# Designing a minibinder for a Microbacterium Lrp/AsnC regulator

The target is an Lrp/AsnC family transcriptional regulator from Microbacterium.

Target sequence: MDDLILAALRDNSRASATAIARQLGLAPSTVTRRIEALNSEGTITRFTIETATRPLDARAIVEVYCRGNASVSELRKIVAELPHVSLAVTVAGAADAVMVVEGATSAQVSSTIETLRMSPCIERTRTSMVFQDLLT

Starting binder, a 65-residue minibinder: SELLKKLDKLETAFWFILNEQLKKALAKAGSKKSKNKVYRAFAKIAKENQKIIDAIEEEIRKLEQ

This is the structural model for those sequences.
Amino acid sequence: MDDLILAALRDNSRASATAIARQLGLAPSTVTRRIEALNSEGTITRFTIETATRPLDARAIVEVYCRGNASVSELRKIVAELPHVSLAVTVAGAADAVMVVEGATSAQVSSTIETLRMSPCIERTRTSMVFQDLLT
Amino acid sequence: SELLKKLDKLETAFWFILNEQLKKALAKAGSKKSKNKVYRAFAKIAKENQKIIDAIEEEIRKLEQ
Repeated sequence: MDDLILAALRDNSRASATAIARQLGLAPSTVTRRIEALNSEGTITRFTIETATRPLDARAIVEVYCRGNASVSELRKIVAELPHVSLAVTVAGAADAVMVVEGATSAQVSSTIETLRMSPCIERTRTSMVFQDLLT
Repeated sequence: SELLKKLDKLETAFWFILNEQLKKALAKAGSKKSKNKVYRAFAKIAKENQKIIDAIEEEIRKLEQ
């Protein structure tokens, strides 16, 4: 039940409890109570919008190659200090980690990459341009 | 190595320059068809730059053996 309510809200965050209840065959008061509970429990963290127009963003994908004794804990500390990182994950592959760096300007993105490279546990970076977004 | 660090710096400079030029070219393109041509041209340049970086890296690693 809760998963179906969350899916309806992900599809349209402005959907009313009545509309969701109609779709799911539930009482409107039941949906209202569950949404309030999901909100107070912290399962729903915030409501947000997606727009057709985004600010001009600079974006890079950065593959990170660590020196052989770097730990996930050390990488976490490095990433925590970096601005403009929207994704940072360790991977199984040639690289040790992959990051997505995004900023309002190319200077913000390049500055973050330069800062990352100053860390002694980073051996190499490989930076790729991002062209078209396939999800939007 | 010092040379490999400089090479990574060069790669970031290529990214910066190409990204700024891509934005300018996209702003001038008036149609979806023109924008697709811009993307294709810049993807080719980015791939050529990557080949240059890879070739320089290979030579640096040979020198440092």

Every structure here is computed, and every effect comes from comparing predicted interfaces rather than from measurement.

## 1. Binder position 15

Is the p.Trp15Phe mutant predicted to lose or gain affinity relative to the incumbent, the best design so far?

Result: It is predicted to lose affinity. Trp15, on the binder's first helix, lies against target Ala58, Arg59, Ala60, Ser106, Val109, Thr127 and Met129, and hydrogen-bonds to the Arg59 backbone. Phenylalanine is smaller and lacks the ring NH, which may matter, but the mutant cannot be placed reliably enough to tell. Trp15 stays.

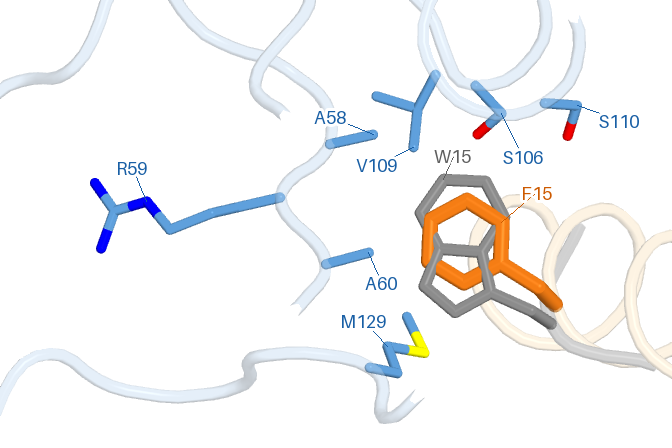
Binder p.Trp15Phe near target Arg59, Val109 and Met129, with the old side chain gray, the new one orange and target residues blue. These views use one predicted model apiece and draw its polar contacts as dashes; the text follows the consensus of the predictions, so the two can differ.

## 2. Binder positions 4, 5 and 19

Compared with the incumbent, do p.Leu4Trp, p.Lys5Leu and p.Asn19Ser together improve predicted binding?

Result: Yes, predicted binding improves, and all three carry forward. On the first helix, Trp4 rests on target Arg124 as leucine did, and Ser19 preserves the hydrogen bond to target Ser106. Leu5 removes a positive charge near target Arg67 and leans on target Arg117. Relief of repulsion is plausible, but no single replacement can be credited.

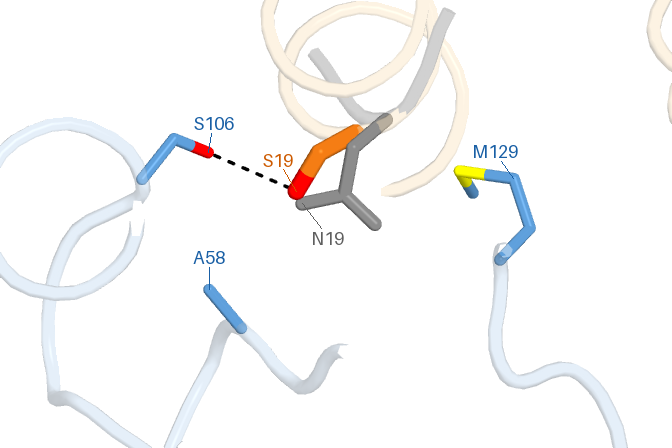
Binder p.Asn19Ser with target Ala58, Ser106 and Met129.

## 3. Binder position 15

If p.Trp15Phe were the only difference from the new incumbent, would predicted binding remain the same?

Result: No, it is predicted to fall sharply. Phe15 reaches only target Ala60, Val109 and Met129, and the bond to the Arg59 backbone disappears. Binder Trp4 also leaves target Arg124, and binder Asp8 loses its bond to the target Thr125 backbone. In this setting the smaller ring seems to unsettle the helix's fit, so Trp15 stays.

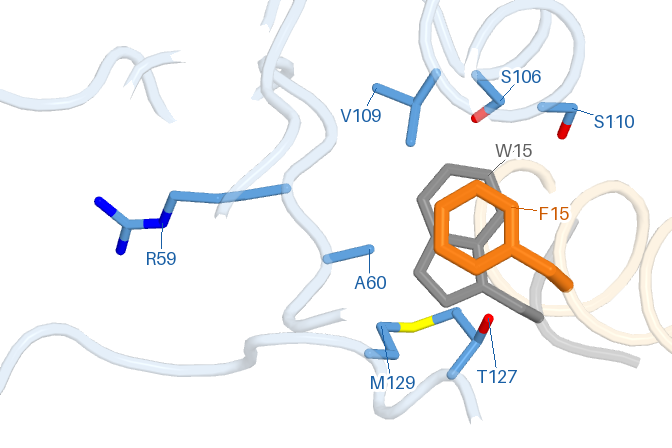
Binder p.Trp15Phe with target Arg59, Ala60, Val109 and Met129.

## 4. Binder position 12

Is p.Thr12Ile likely to hurt the interaction with the target?

Result: No, it is predicted to help, and Ile12 joins the incumbent. Threonine, on the first helix, touches target Ser110 and hydrogen-bonds to Arg117. Isoleucine gives up that bond but spreads across target Ser110, Ile113 and Glu114. Binder Asp8 now forms a salt bridge with Arg117, and binder Leu5 reaches target Met118. Nonpolar packing appears to suit this target helix better than a hydroxyl does.

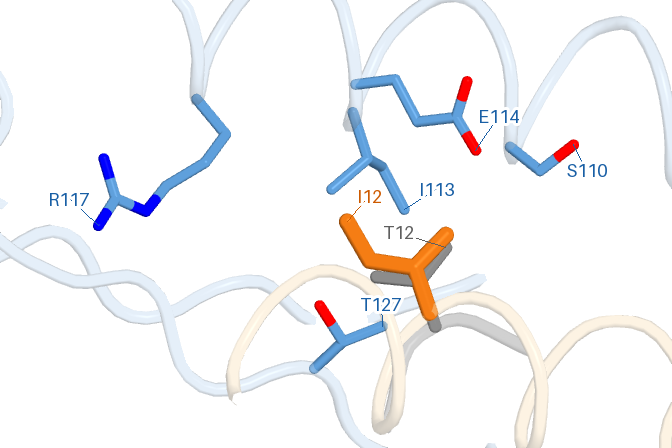
Binder p.Thr12Ile with target Ser110, Ile113, Glu114 and Arg117.

## 5. Binder position 15

Does p.Trp15Phe give better predicted affinity than the incumbent now has?

Result: No, predicted affinity is about equal, and Trp15 is retained. Phe15 lacks the bond to the target Arg59 backbone but keeps most of the packing, missing only target Ala58 and Ser106. Ile12 is the sole difference from the previous test of this replacement, so it may steady the helix enough to tolerate a smaller ring. A replacement's cost can depend on its neighbors.

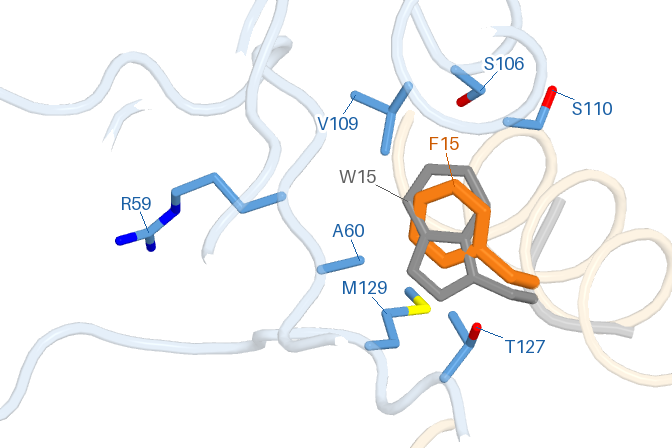
Binder p.Trp15Phe with target Ala60, Val109, Ser110 and Thr127.

## 6. Binder positions 16, 23 and 36

Is a mutant with p.Phe16Met, p.Lys23Gln and p.Asn36Asp likely to gain or lose affinity?

Result: It is predicted to lose a great deal, and is dropped. On the first helix, Met16 trades target Ala107 for Ser110, while Gln23 adds hydrogen bonds to the backbone of target Leu56 and Asp57. On the second, Asp36 has no lasting contact where asparagine grazed target Gln132. Binder Glu20 loses its bond to target Ser106. The new bonds apparently fail to compensate, though the blame cannot be assigned.

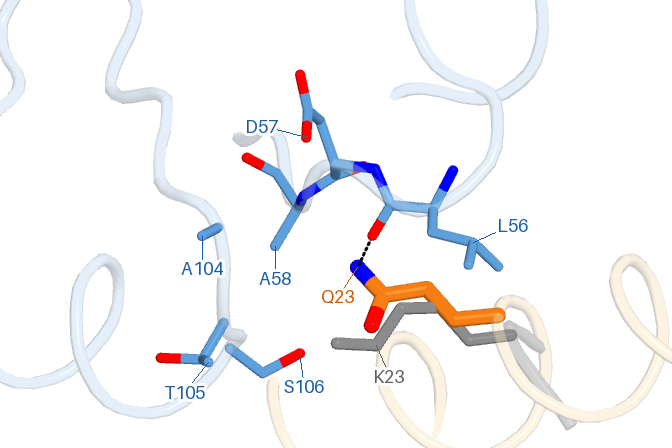
Binder p.Lys23Gln with target Leu56, Asp57 and Ala104 to Ser106.

## 7. Binder position 22

Does the p.Leu22Met mutant lose or gain predicted affinity relative to the incumbent?

Result: Neither, by prediction, so Leu22 stays. This first-helix leucine rests against target Phe131. The more flexible methionine also reaches target Met129, but binder Phe42 loses contact with Phe131. The gain and loss may cancel, and either nonpolar side chain seems acceptable.

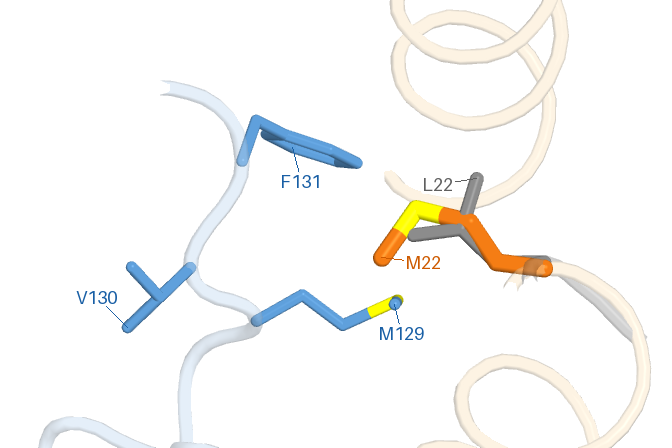
Binder p.Leu22Met with target Met129, Val130 and Phe131.

## 8. Binder position 39

Compared with the incumbent, does p.Tyr39Glu improve predicted binding?

Result: No, predicted binding is on a par, and Tyr39 remains. From the second helix, tyrosine lies against Phe131 and Gln132 in a target loop. Glutamate still touches Phe131 and hydrogen-bonds to Gln132, suggesting that an aromatic ring is optional here.

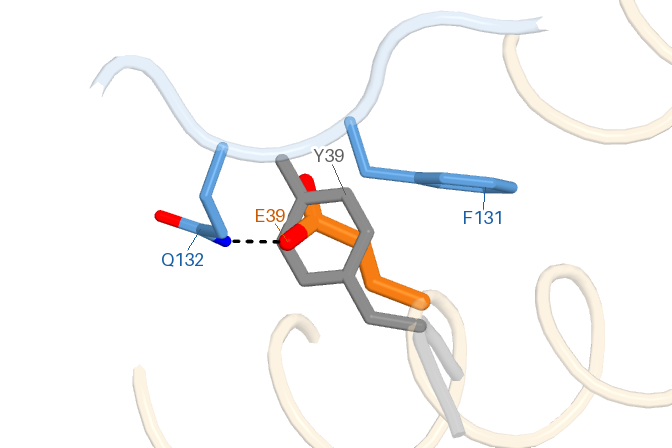
Binder p.Tyr39Glu with target Phe131 and Gln132.

## 9. Binder position 12

With p.Ile12Gln as the only difference, would predicted binding match the incumbent's?

Result: No, it is predicted to drop steeply, so Ile12 stays. Glutamine hydrogen-bonds to target Ser110 and touches Ile113, but lets go of Glu114. Binder Leu5 loses target Arg117 and Met118, and binder Asp8 loses its Arg117 salt bridge. As with threonine, a hydrogen bond seems a poor substitute for isoleucine's packing.

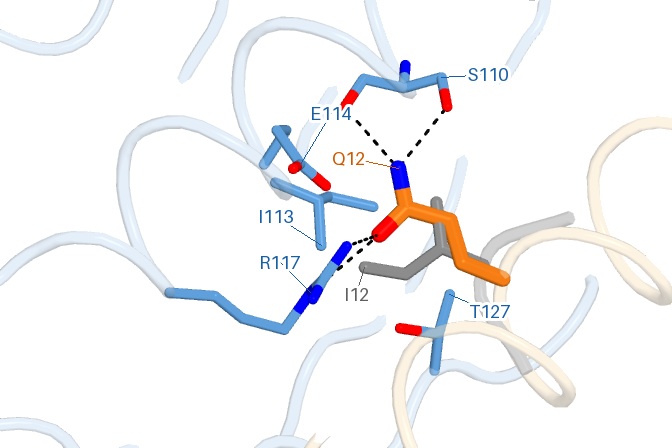
Binder p.Ile12Gln with target Ser110, Ile113, Glu114 and Arg117.

## 10. Binder position 8

Is p.Asp8Glu expected to hurt the interaction?

Result: Yes, it is predicted to hurt badly, and Asp8 is kept. This first-helix aspartate forms salt bridges with target Arg117 and Arg124 and hydrogen-bonds to the Thr125 backbone. Glutamate merely rests against Arg117, and binder Leu5 loses its packing too. The charge is unchanged, so the extra methylene probably carries the carboxylate out of position.

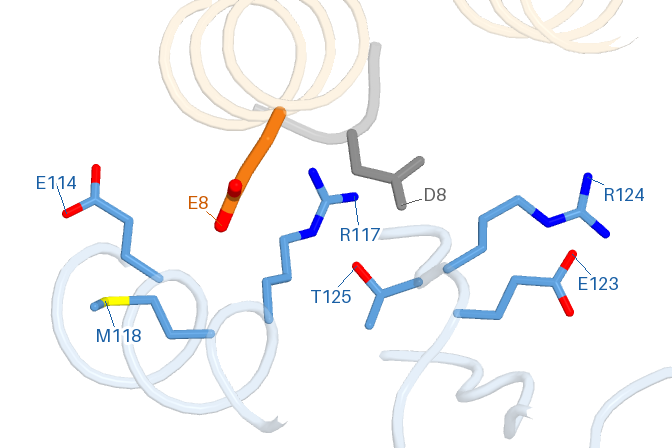
Binder p.Asp8Glu with target Arg117, Arg124 and Thr125.

## 11. Binder position 43

Does p.Ala43Glu give better predicted affinity than the incumbent has?

Result: Yes, predicted affinity is better, and Glu43 carries forward. Both side chains touch target Phe131 from the second helix, and binder Ala46 now does too. Glutamate's longer stem may cover the ring better, but no salt bridge appears, and the contacts explain the gain only partly.

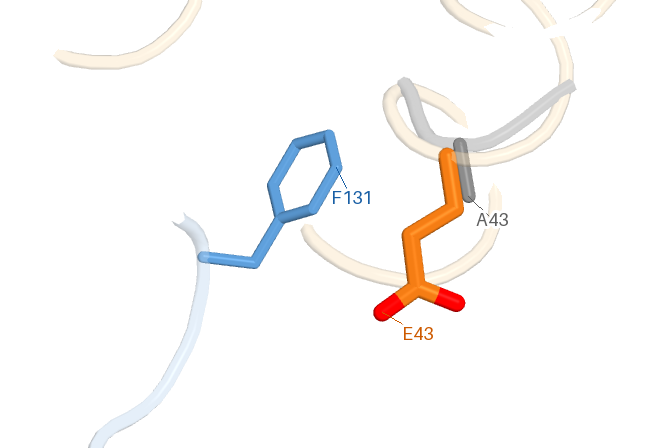
Binder p.Ala43Glu with target Phe131.

## 12. Binder positions 5, 16 and 50

Are p.Leu5Gln, p.Phe16Tyr and p.Gln50Asp together likely to raise or lower affinity?

Result: They are predicted to lower it greatly, and none is kept. Gln5 gives up leucine's packing on target Arg117 and Met118, while Tyr16 keeps phenylalanine's contacts with target Ser106 and Ala107. Asp50, on the second helix, gains a salt bridge to target Arg126, but binder Asp8 loses both of its own. Disruption around positions 5 and 8 is a plausible, unproven cause.

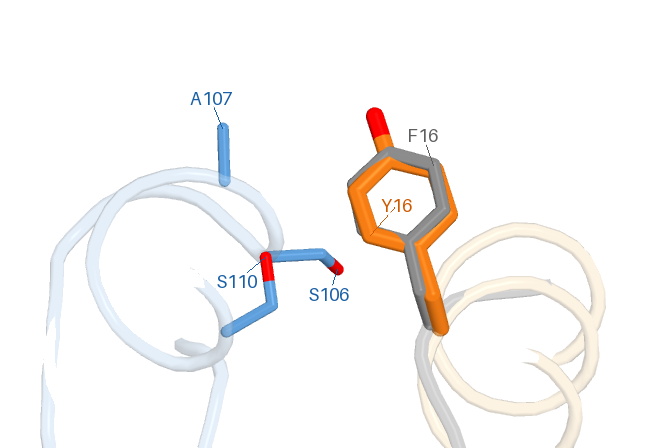
Binder p.Phe16Tyr with target Ser106, Ala107 and Ser110.

## 13. Binder positions 4, 5 and 15

Does a mutant with p.Trp4Tyr, p.Leu5Asp and p.Trp15Met lose or gain predicted affinity?

Result: It loses heavily in the prediction, and the incumbent stands. Tyr4 still lies on target Arg124. Asp5 forms a salt bridge with target Arg117 but loses leucine's packing. Met15 retains only target Ser110, Thr127 and Met129, with no bond to Arg59. Reduced packing at positions 5 and 15 could both contribute.

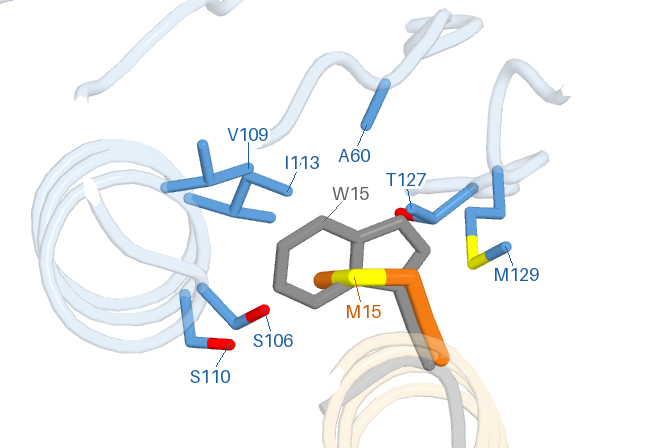
Binder p.Trp15Met with target Ala60, Ser110, Thr127 and Met129.

## 14. Binder position 53

Compared with the incumbent, does p.Ile53Phe improve predicted binding?

Result: No, predicted binding declines sharply, so Ile53 stays. This second-helix isoleucine only brushes target Arg126, and phenylalanine makes no consistent target contact. Binder Glu11 loses its salt bridge to Arg126. The bulky ring may disturb the binder's own packing, but the contacts alone hardly explain so large a loss.

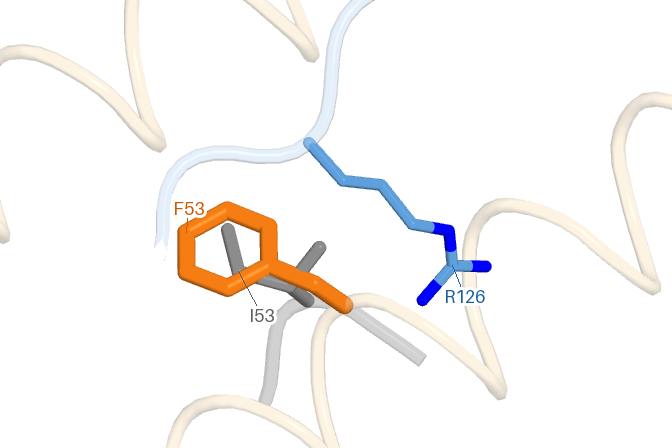
Binder p.Ile53Phe with target Arg126.

## 15. Binder positions 5, 11 and 36

If p.Leu5Gln, p.Glu11Asp and p.Asn36Gln were the only differences, would predicted binding remain the same?

Result: No, it is predicted to decrease greatly, and all three are discarded. Gln5 replaces leucine's packing with a backbone hydrogen bond involving target Arg117. Asp11, on the first helix, keeps glutamate's contacts with target Arg126 and Thr127 and adds a bond to Thr127. Gln36 bonds to target Gln132. However, binder Asp8 loses its salt bridge to target Arg124, and binder Ile12 and Trp15 leave target Ser110, which may outweigh the additions.

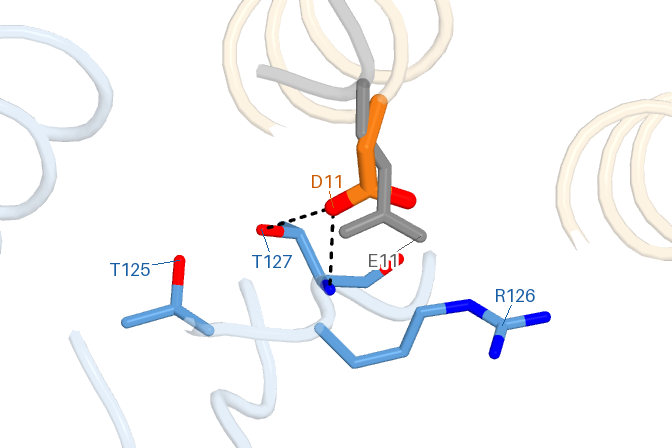
Binder p.Glu11Asp with target Thr125, Arg126 and Thr127.

## 16. Binder positions 8, 11 and 27

Are p.Asp8Glu, p.Glu11Thr and p.Ala27Leu together likely to hurt the interaction?

Result: Yes, they are predicted to hurt severely, and none is kept. No reliable bound arrangement emerges, so the new contacts are unknown. Thr11 lacks the charge that pairs with target Arg126, and Leu27 enlarges a first-helix residue that scarcely meets target Leu56. Since p.Asp8Glu was very damaging alone, it may suffice to explain the loss.

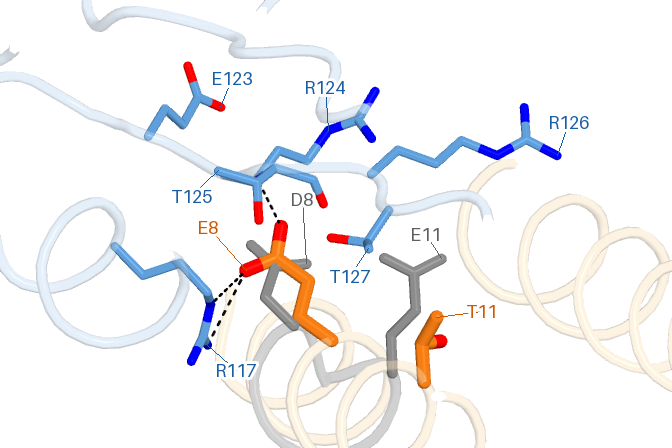
Binder p.Asp8Glu and p.Glu11Thr with target Arg117 and Arg124 to Thr127.

## 17. Binder position 11

Does p.Glu11Asp alone give better predicted affinity than the incumbent has?

Result: No, predicted affinity is about equal, and Glu11 remains. Aspartate loses the salt bridge to target Arg126 and some packing, but keeps the bond to the target Thr127 backbone and adds another to that residue. These changes may offset each other. Mutant 15's loss therefore probably involves its other replacements.

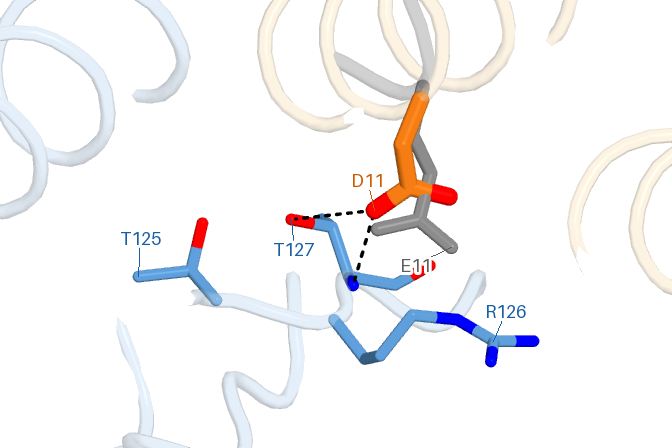
Binder p.Glu11Asp with target Thr125, Arg126 and Thr127.

## The best design and what this target wants

The best design is mutant 11, carrying p.Leu4Trp, p.Lys5Leu, p.Thr12Ile, p.Asn19Ser and p.Ala43Glu. Its interface is modelled with confidence, and it is predicted to bind far better than the starting binder.

Final sequence: SELWLKLDKLEIAFWFILSEQLKKALAKAGSKKSKNKVYRAFEKIAKENQKIIDAIEEEIRKLEQ

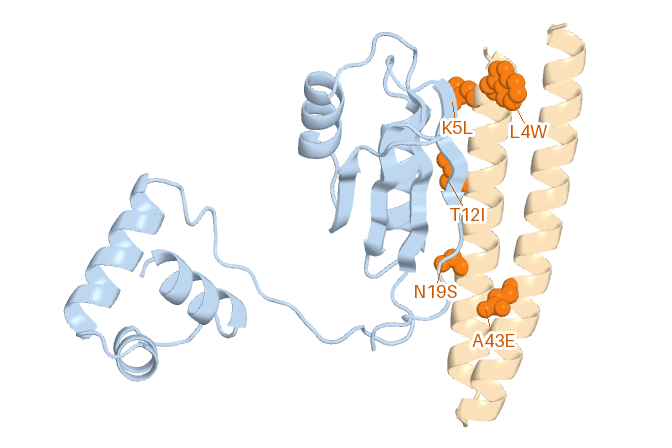
The final complex, with the target pale blue, the binder pale orange and side chains that differ from the start as orange spheres.

The predictions favor an interface carried mainly by the binder's first helix. Position 8 wants a short acid, aspartate, between target Arg117 and Arg124. Position 12 wants a nonpolar side chain, isoleucine, against target Ile113. Position 15 is safest as tryptophan, spanning target Ala58 to Ala60, Val109 and Met129, with phenylalanine tolerated only alongside Ile12. Position 11 accepts either acid beside target Thr127. Leucine seems preferable at position 5, although it was only changed in combinations.

Around target Phe131, the predictions are more permissive: binder position 22 takes leucine or methionine, 39 takes tyrosine or glutamate, and 43 favors glutamate over alanine. They argue against lengthening binder Asp8, making position 12 polar, placing phenylalanine at 53, and accepting new polar contacts at the expense of the packing and salt bridges around positions 5 to 15.